# Mutating a minibinder against a Glycomyces CdiI C-terminal domain-containing protein

Target sequence (possibly a single domain of the protein): MLTITASTLDAAANGYFTGCLRFPDGEVEYFRSSLGHWSVERYAASWRAQFAALRRGASVAVLFTGVEDPRSANFVTGWVVYRPGDGFLYLQERLFLDSQLPVGWELRDLGRTVGERTTVTEDGHAVAEWRVRLADIDPQRTVVVTGGVI

Starting binder sequence: MKLEEIIKEIEKFFKEKFGDVKVEVELVSEDDPNLYNVYIYDKDTGEVLAEGYLDMTNKPIIIQIRR

Folding the sequences together gives this model.
Amino acid sequence: MLTITASTLDAAANGYFTGCLRFPDGEVEYFRSSLGHWSVERYAASWRAQFAALRRGASVAVLFTGVEDPRSANFVTGWVVYRPGDGFLYLQERLFLDSQLPVGWELRDLGRTVGERTTVTEDGHAVAEWRVRLADIDPQRTVVVTGGVI
Amino acid sequence: MKLEEIIKEIEKFFKEKFGDVKVEVELVSEDDPNLYNVYIYDKDTGEVLAEGYLDMTNKPIIIQIRR
Repeated sequence: MLTITASTLDAAANGYFTGCLRFPDGEVEYFRSSLGHWSVERYAASWRAQFAALRRGASVAVLFTGVEDPRSANFVTGWVVYRPGDGFLYLQERLFLDSQLPVGWELRDLGRTVGERTTVTEDGHAVAEWRVRLADIDPQRTVVVTGGVI
Repeated sequence: MKLEEIIKEIEKFFKEKFGDVKVEVELVSEDDPNLYNVYIYDKDTGEVLAEGYLDMTNKPIIIQIRR
């Protein structure tokens, strides 16, 4: 099963939480998520909504891992999740840079702006990508918030 | 955003992942001033920690990561 986890262990002291994507094969990708704009609960709710959308048939979703106040921030970070309809999901980490990133509703729309899935860059190098089964997501179990070490 | 500002933002993101880093960019092709390869080095060891691809024509500007 795929999981995305937020650990609140250090969050109050740091102004960010440590999170991870845990893949079914046991690989883990760690990230840090700023709490200057979104709460832990808002990140988790966004993740649940994106997984629910994928299960309902959305072709793409974004698991946001870094969201700041759009008036002061130059980037947003997240995992783009492609569902091309072959029974798999394809995950790629992205940075989105724009000094005019829209407030609120346009973050919900970043999935429409990420473009089609590419697996090779212009210079011929493979894009870092993870593949999981659609059956590996469960909106009720895939998102975890914990006070413990991850 | 100017290229220098983009490099600073990339540096800030990867500093959170890896500690002190150096970010370098290079044109993919002489024919397109908007496409860059991005390299993230450990500042102390010079080891390549991550690579990326930057297309400045996108809105928002999108960085793909490769490892």

Every structure and binding effect described here is computed, not measured.

## 1. F13W

The starting binder is the first template, the design each mutant must beat. Its F13, in helix 1, rests on the target's T77 and L95. Would F13W be predicted to outcompete the template?

Result: Plausibly not; they look evenly matched, and the template stays. W13 keeps those contacts and reaches target E93. Binder P60 meets Q100, but I61 loses its backbone hydrogen bond to L97. Another large aromatic ring apparently serves equally well.

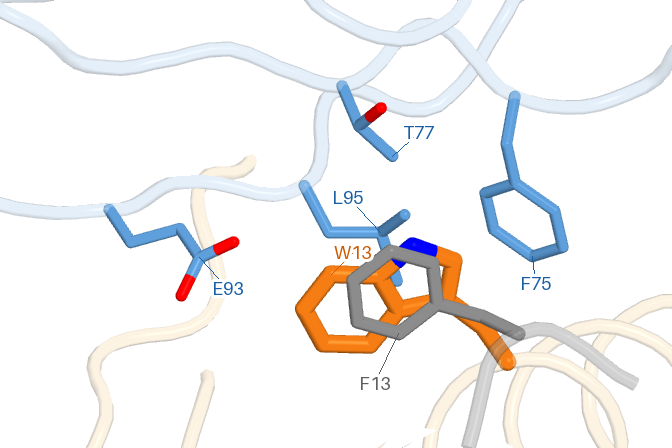
F13W near target F75, T77, E93 and L95, with the old side chain gray, the new one orange and target residues blue. Only one of the repeated predictions is pictured each time, with dashes for its possible hydrogen bonds; the text counts only contacts that most of the models share.

## 2. I65V

Binder I65, in strand 4, makes a backbone hydrogen bond with target A128. What would you expect I65V to do to binding strength?

Result: Probably weaken it, by prediction, and no reliable bound structure emerges. Valine can make the same backbone bond, so isoleucine's extra bulk may matter.

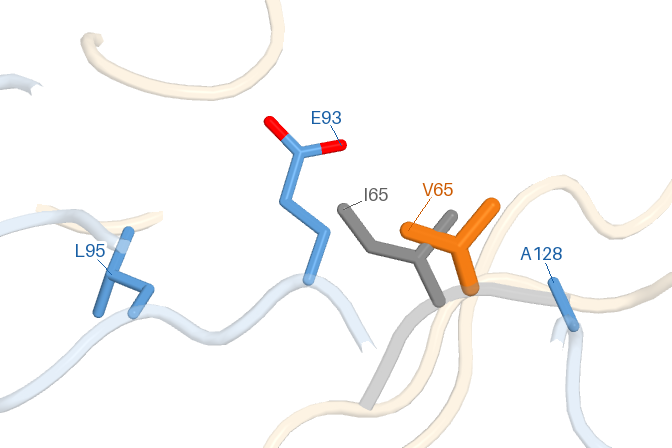
I65V near target E93, L95 and A128.

## 3. I65E

Would I65E, putting a charge where the binder's backbone pairs with target A128, hurt the predicted grip?

Result: Yes, it is expected to weaken binding, and the binder's placement becomes uncertain. Glutamate removes hydrophobic bulk and may also repel the target's nearby E93.

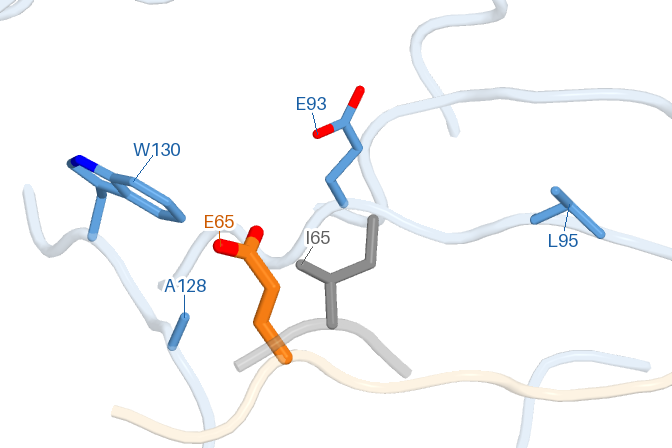
I65E near target E93, L95, A128 and W130.

## 4. F13M

F13M swaps the binder's ring over target T77 and L95 for a flexible hydrophobic chain. Hypothetically, would this mutant be a worse binder or a better one?

Result: Worse, by prediction, with no dependable docking. Since tryptophan is tolerated, this patch seems to need a broad ring as well as hydrophobicity.

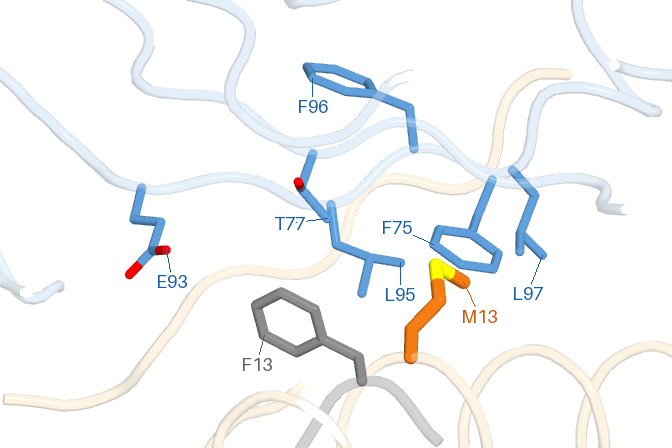
F13M near target F75, T77, E93, L95, F96 and L97.

## 5. I63R

Binder I63, in strand 4, only grazes target E93, R94 and L95. Is I63R positive, negative or null for predicted affinity?

Result: Negative, most likely, and the complex cannot be modelled with confidence. A long, charged side chain probably fits poorly beside hydrophobic L95.

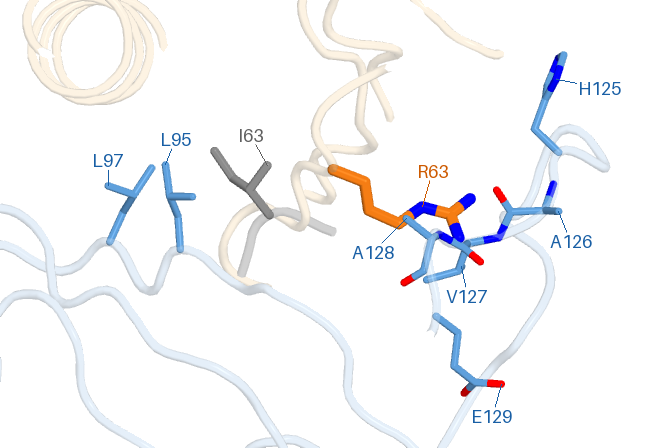
I63R, overlaid on the template's pose, near target L95, L97, H125, A126, V127, A128 and E129.

## 6. K17Y

Binder K17, in helix 1, forms a salt bridge with target E93. Would K17Y be expected to outcompete the template?

Result: No, plausibly it would lose, and its binding position is unclear. Tyrosine lacks the positive charge that the bridge requires, a likely cause.

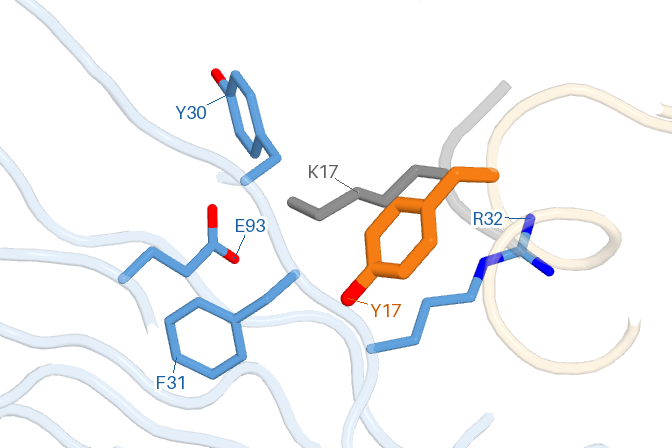
K17Y near target Y30, F31, R32 and E93.

## 7. I63L

I63L reshapes the binder side chain that brushes target E93, R94 and L95. What would you expect it to do to binding strength?

Result: Probably strengthen it, by prediction, so this mutant becomes the template. L63 lies against target L95 and forms a backbone hydrogen bond with it. Binder Y53 gains a hydrogen bond to E122, K59 meets D98, and R66 touches T121 while losing its hydrogen bond to H125. Leucine stays hydrophobic but branches farther from the backbone, which may let the strands pair more closely.

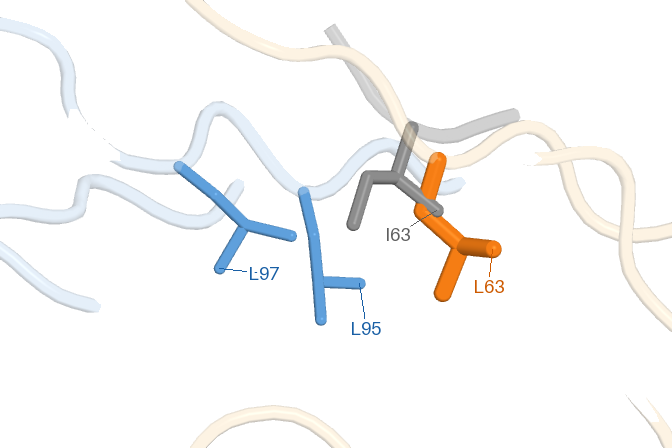
I63L near target L95 and L97.

## 8. F13D

In the new template, binder F13 covers target T77, E93 and L95. Would F13D hurt the predicted grip?

Result: Yes, binding is expected to weaken sharply, with no trustworthy bound structure. Aspartate probably leaves L95 uncovered while bringing a like charge toward E93.

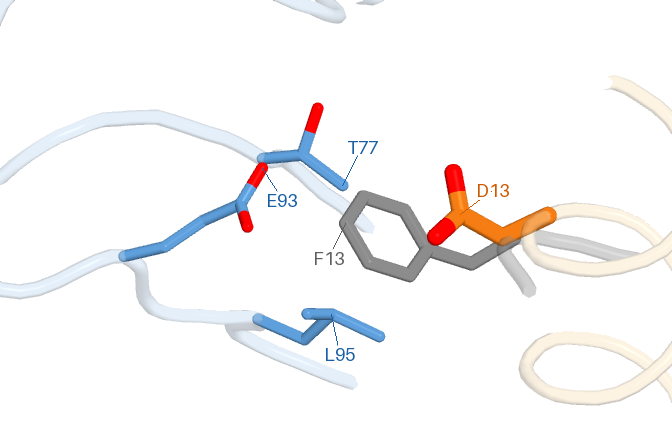
F13D, overlaid on the template's pose, near target T77, E93 and L95.

## 9. Q64E

Binder Q64, in strand 4, hydrogen-bonds to target T118 and touches T121. Hypothetically, would the Q64E mutant hold the target less tightly or more?

Result: Much less tightly, by prediction, and the docking is uncertain. The shape hardly changes, which points to charge, perhaps because the neighboring target loop carries E122 and D123.

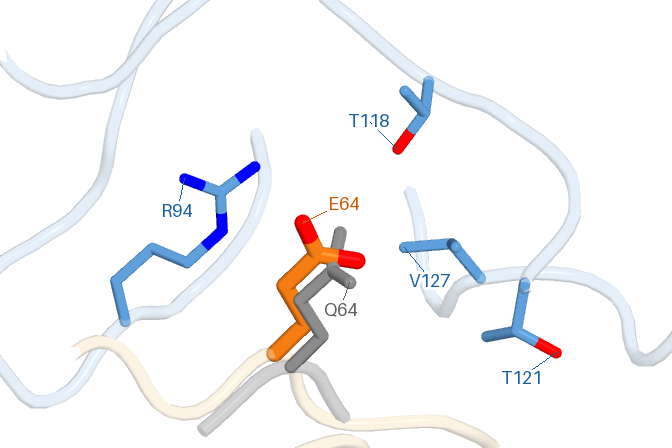
Q64E near target R94, T118, T121 and V127.

## 10. Q64S

Q64S shortens the binder side chain that reaches target T118 and T121. Is it positive, negative or null for predicted affinity?

Result: Null, most likely, and it is not adopted. S64 hydrogen-bonds to target R94 instead. Binder E9 and N37 gain hydrogen bonds to N74 and D123 respectively, while Y53 loses its bond to E122. A neutral polar residue seems sufficient here.

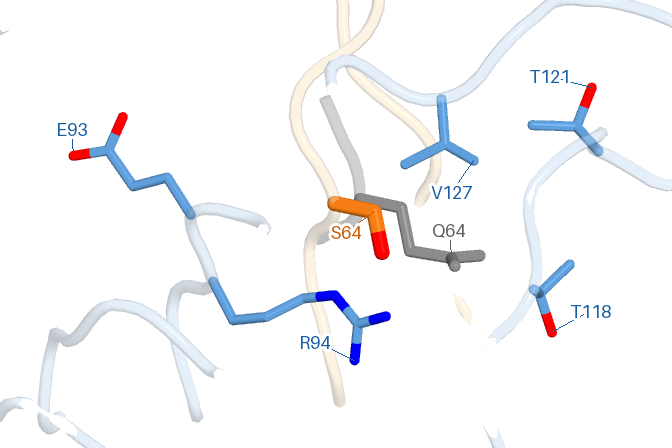
Q64S near target E93, R94, T118, T121 and V127.

## 11. F13Q

F13Q puts an uncharged amide in place of the binder's ring on target T77, E93 and L95. Would it be predicted to outcompete the template?

Result: No, plausibly it would lose by a wide margin, and it finds no convincing position. Even without an added charge, losing the ring's hydrophobic surface appears costly.

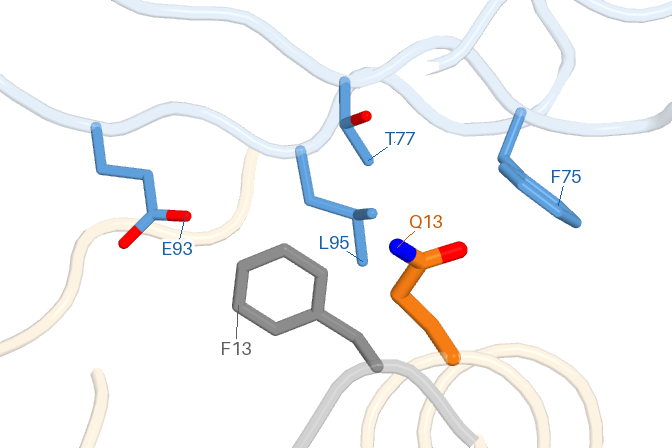
F13Q near target F75, T77, E93 and L95.

## 12. K59Y

Binder K59, in a loop, lies against target D98 and forms a salt bridge with it. What would you expect K59Y to do to binding strength?

Result: Probably weaken it, as modelled. Y59 still touches D98, but the bridge is gone. Binder M1 meets S99, and I62 loses contact with R94. Touching D98 seems a poor substitute for pairing with its charge.

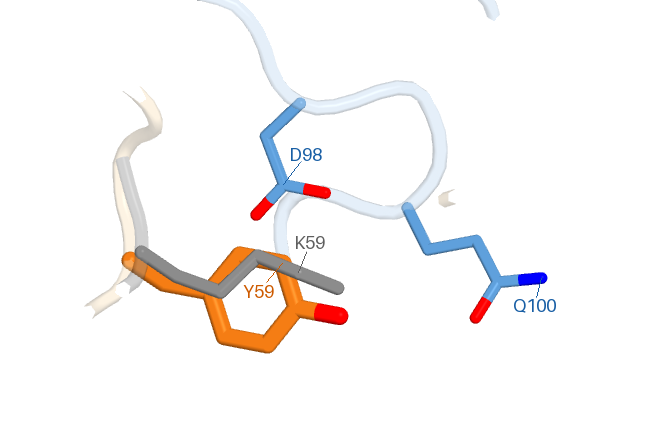
K59Y near target D98 and Q100.

## 13. K17F

Binder K17 now forms salt bridges with target E29 and E93. Would K17F hurt the predicted grip?

Result: Yes, a large loss is expected, and the bound arrangement is unreliable. As with tyrosine, a ring presumably cannot replace a positive charge beside these acids.

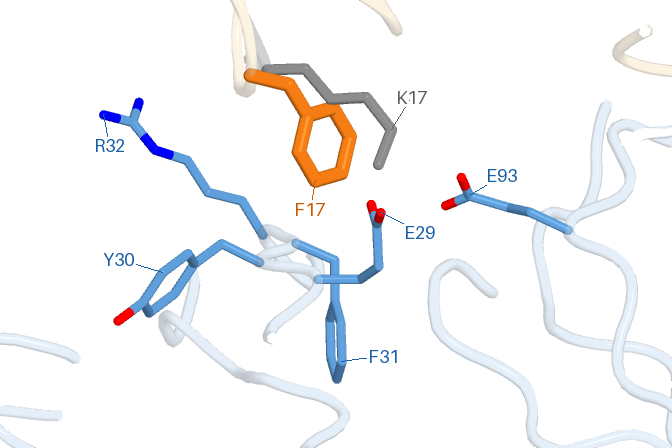
K17F, overlaid on the template's pose, near target E29, Y30, F31, R32 and E93.

## 14. Q64P

Q64P places proline in the binder's strand 4, where glutamine contacts target T118 and T121. Hypothetically, would the binder fare worse against the target, or better?

Result: Much worse, by prediction, with no credible docking. Serine shows that glutamine is dispensable, so proline probably distorts the strand that pairs with the target.

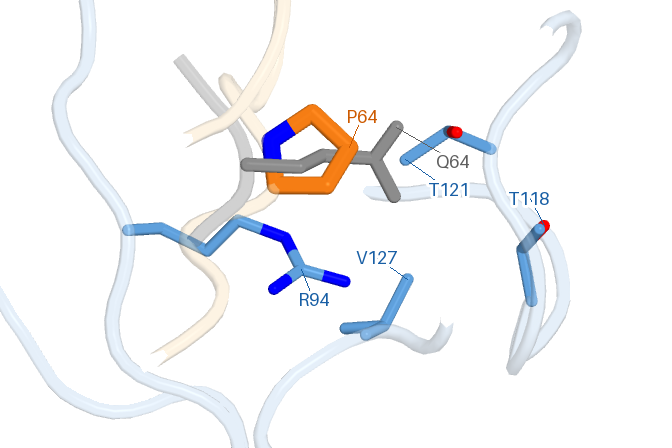
Q64P near target R94, T118, T121 and V127.

## 15. I61M

Binder I61, in strand 4, shares a backbone hydrogen bond with target L97 and touches L97 and D98. Is I61M positive, negative or null for predicted affinity?

Result: Null, most likely, so the template stands. M61 loses the D98 contact but still bonds to and rests on L97, which apparently accepts either hydrophobic shape.

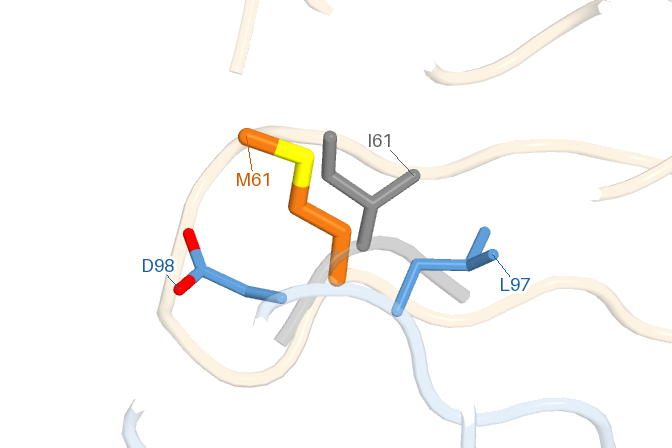
I61M near target L97 and D98.

## 16. F13P

F13P puts proline into the binder's helix 1, where phenylalanine meets target T77, E93 and L95. Would it be predicted to outcompete the template?

Result: No, plausibly it would lose heavily. P13 touches target F75, T77 and L95. Binder K12 replaces E9 against F75, E16 gains a backbone hydrogen bond to R32, P60 meets L110, and K59 leaves D98. These contacts hardly explain so large a drop, but proline lacks an aromatic face and may kink the helix.

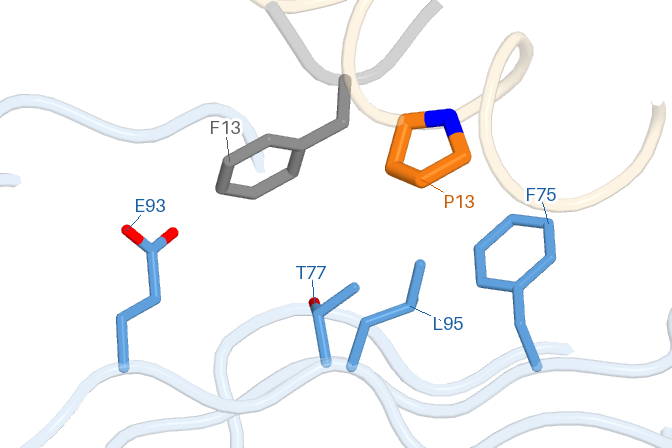
F13P near target F75, T77, E93 and L95.

## 17. E16G

Binder E16, in helix 1, leans on target R32. What would you expect E16G to do to binding strength?

Result: Probably strengthen it greatly, as modelled, and this mutant becomes the template. G16 scarcely reaches R32, and binder M1 loses contact with N74. The contacts do not explain the gain. Removing the side chain may relieve crowding, or reduce negative charge near an acidic surface.

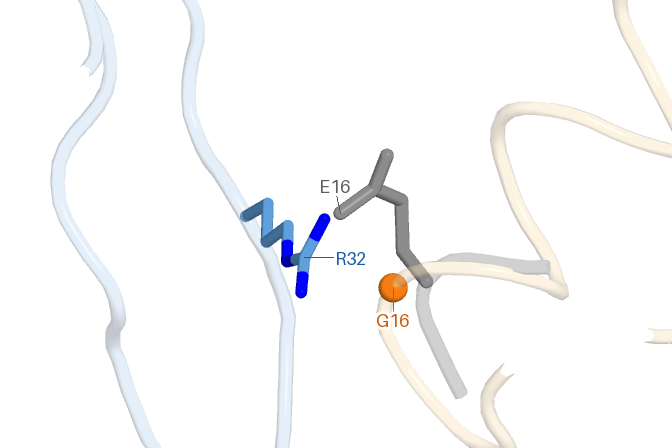
E16G near target R32.

## 18. Y53P

Binder Y53, in strand 3, rests on target T121 and E122 and hydrogen-bonds to E122. Would Y53P hurt the predicted grip?

Result: Yes, binding is expected to weaken greatly. P53 makes no consistent target contact. Binder E51 now touches and hydrogen-bonds to T121, but sits near the like charge of D123. Binder M1 loses D98, and F13 loses E93. Both the missing tyrosine and a distorted strand could contribute.

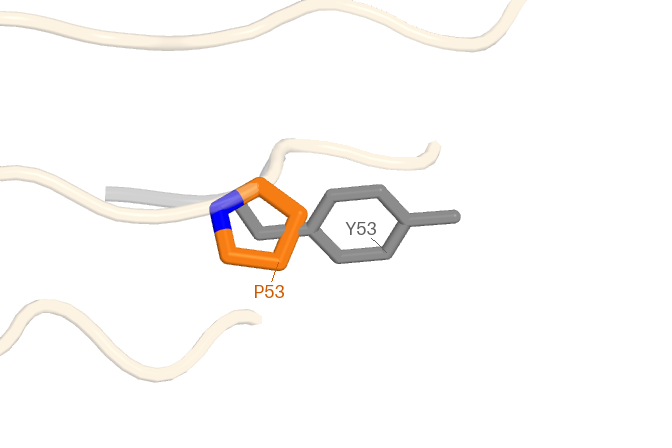
Y53P, with the template overlaid on the mutant's pose and no target residue close enough to draw.

## 19. M1R

M1, at the binder's N-terminus, touches target F75 and D98 and makes a backbone hydrogen bond to D98. Hypothetically, would M1R give a weaker binder or a stronger one?

Result: Weaker, by prediction. R1 has no lasting hold on the target, although binder K2 gains a salt bridge with D98. That bridge apparently cannot make up for methionine's contacts.

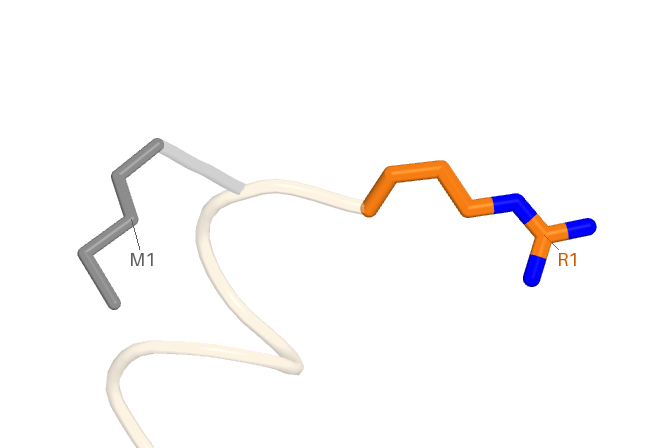
M1R, with the template overlaid on the mutant's pose and no target residue close enough to draw.

## What this target wants

The best design carries I63L and E16G. It is predicted to bind far better than the starting binder, through a confidently modelled interface.

Final binder sequence: MKLEEIIKEIEKFFKGKFGDVKVEVELVSEDDPNLYNVYIYDKDTGEVLAEGYLDMTNKPIILQIRR

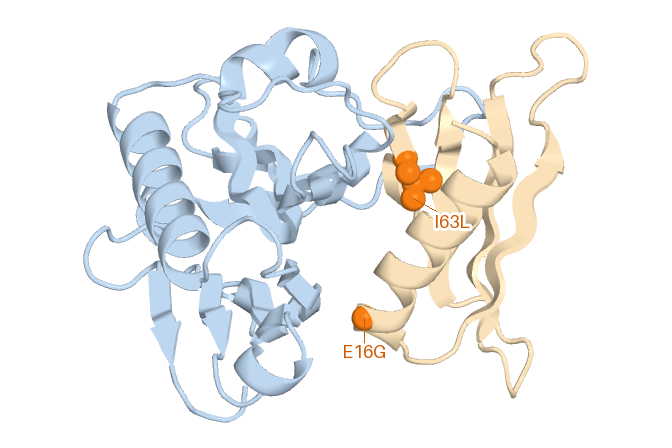
The final complex, with the target pale blue, the binder pale orange and side chains that differ from the start as orange spheres.

The predictions favor a binder strand that pairs backbone to backbone with the target: I61 with L97, L63 with L95, I65 with A128, and the following loop's R67 with A126. Hydrophobic side chains suit this strand: isoleucine or methionine at 61, leucine at 63 and isoleucine at 65. Position 64 does best with neutral, polar glutamine or serine.

In binder helix 1, they favor a large aromatic ring at 13 over target T77 and L95, and glycine over glutamate at 16. Around the edges, they favor keeping binder K17 by target E29 and E93, K59 by D98, Y53 by T121 and E122, and M1 by F75 and D98.

They argue against proline at binder positions 13, 53 and 64, acids at 13, 64 and 65, valine at 65, arginine at 1 and 63, any tested nonaromatic residue at 13, and rings in place of the salt-bridging lysines.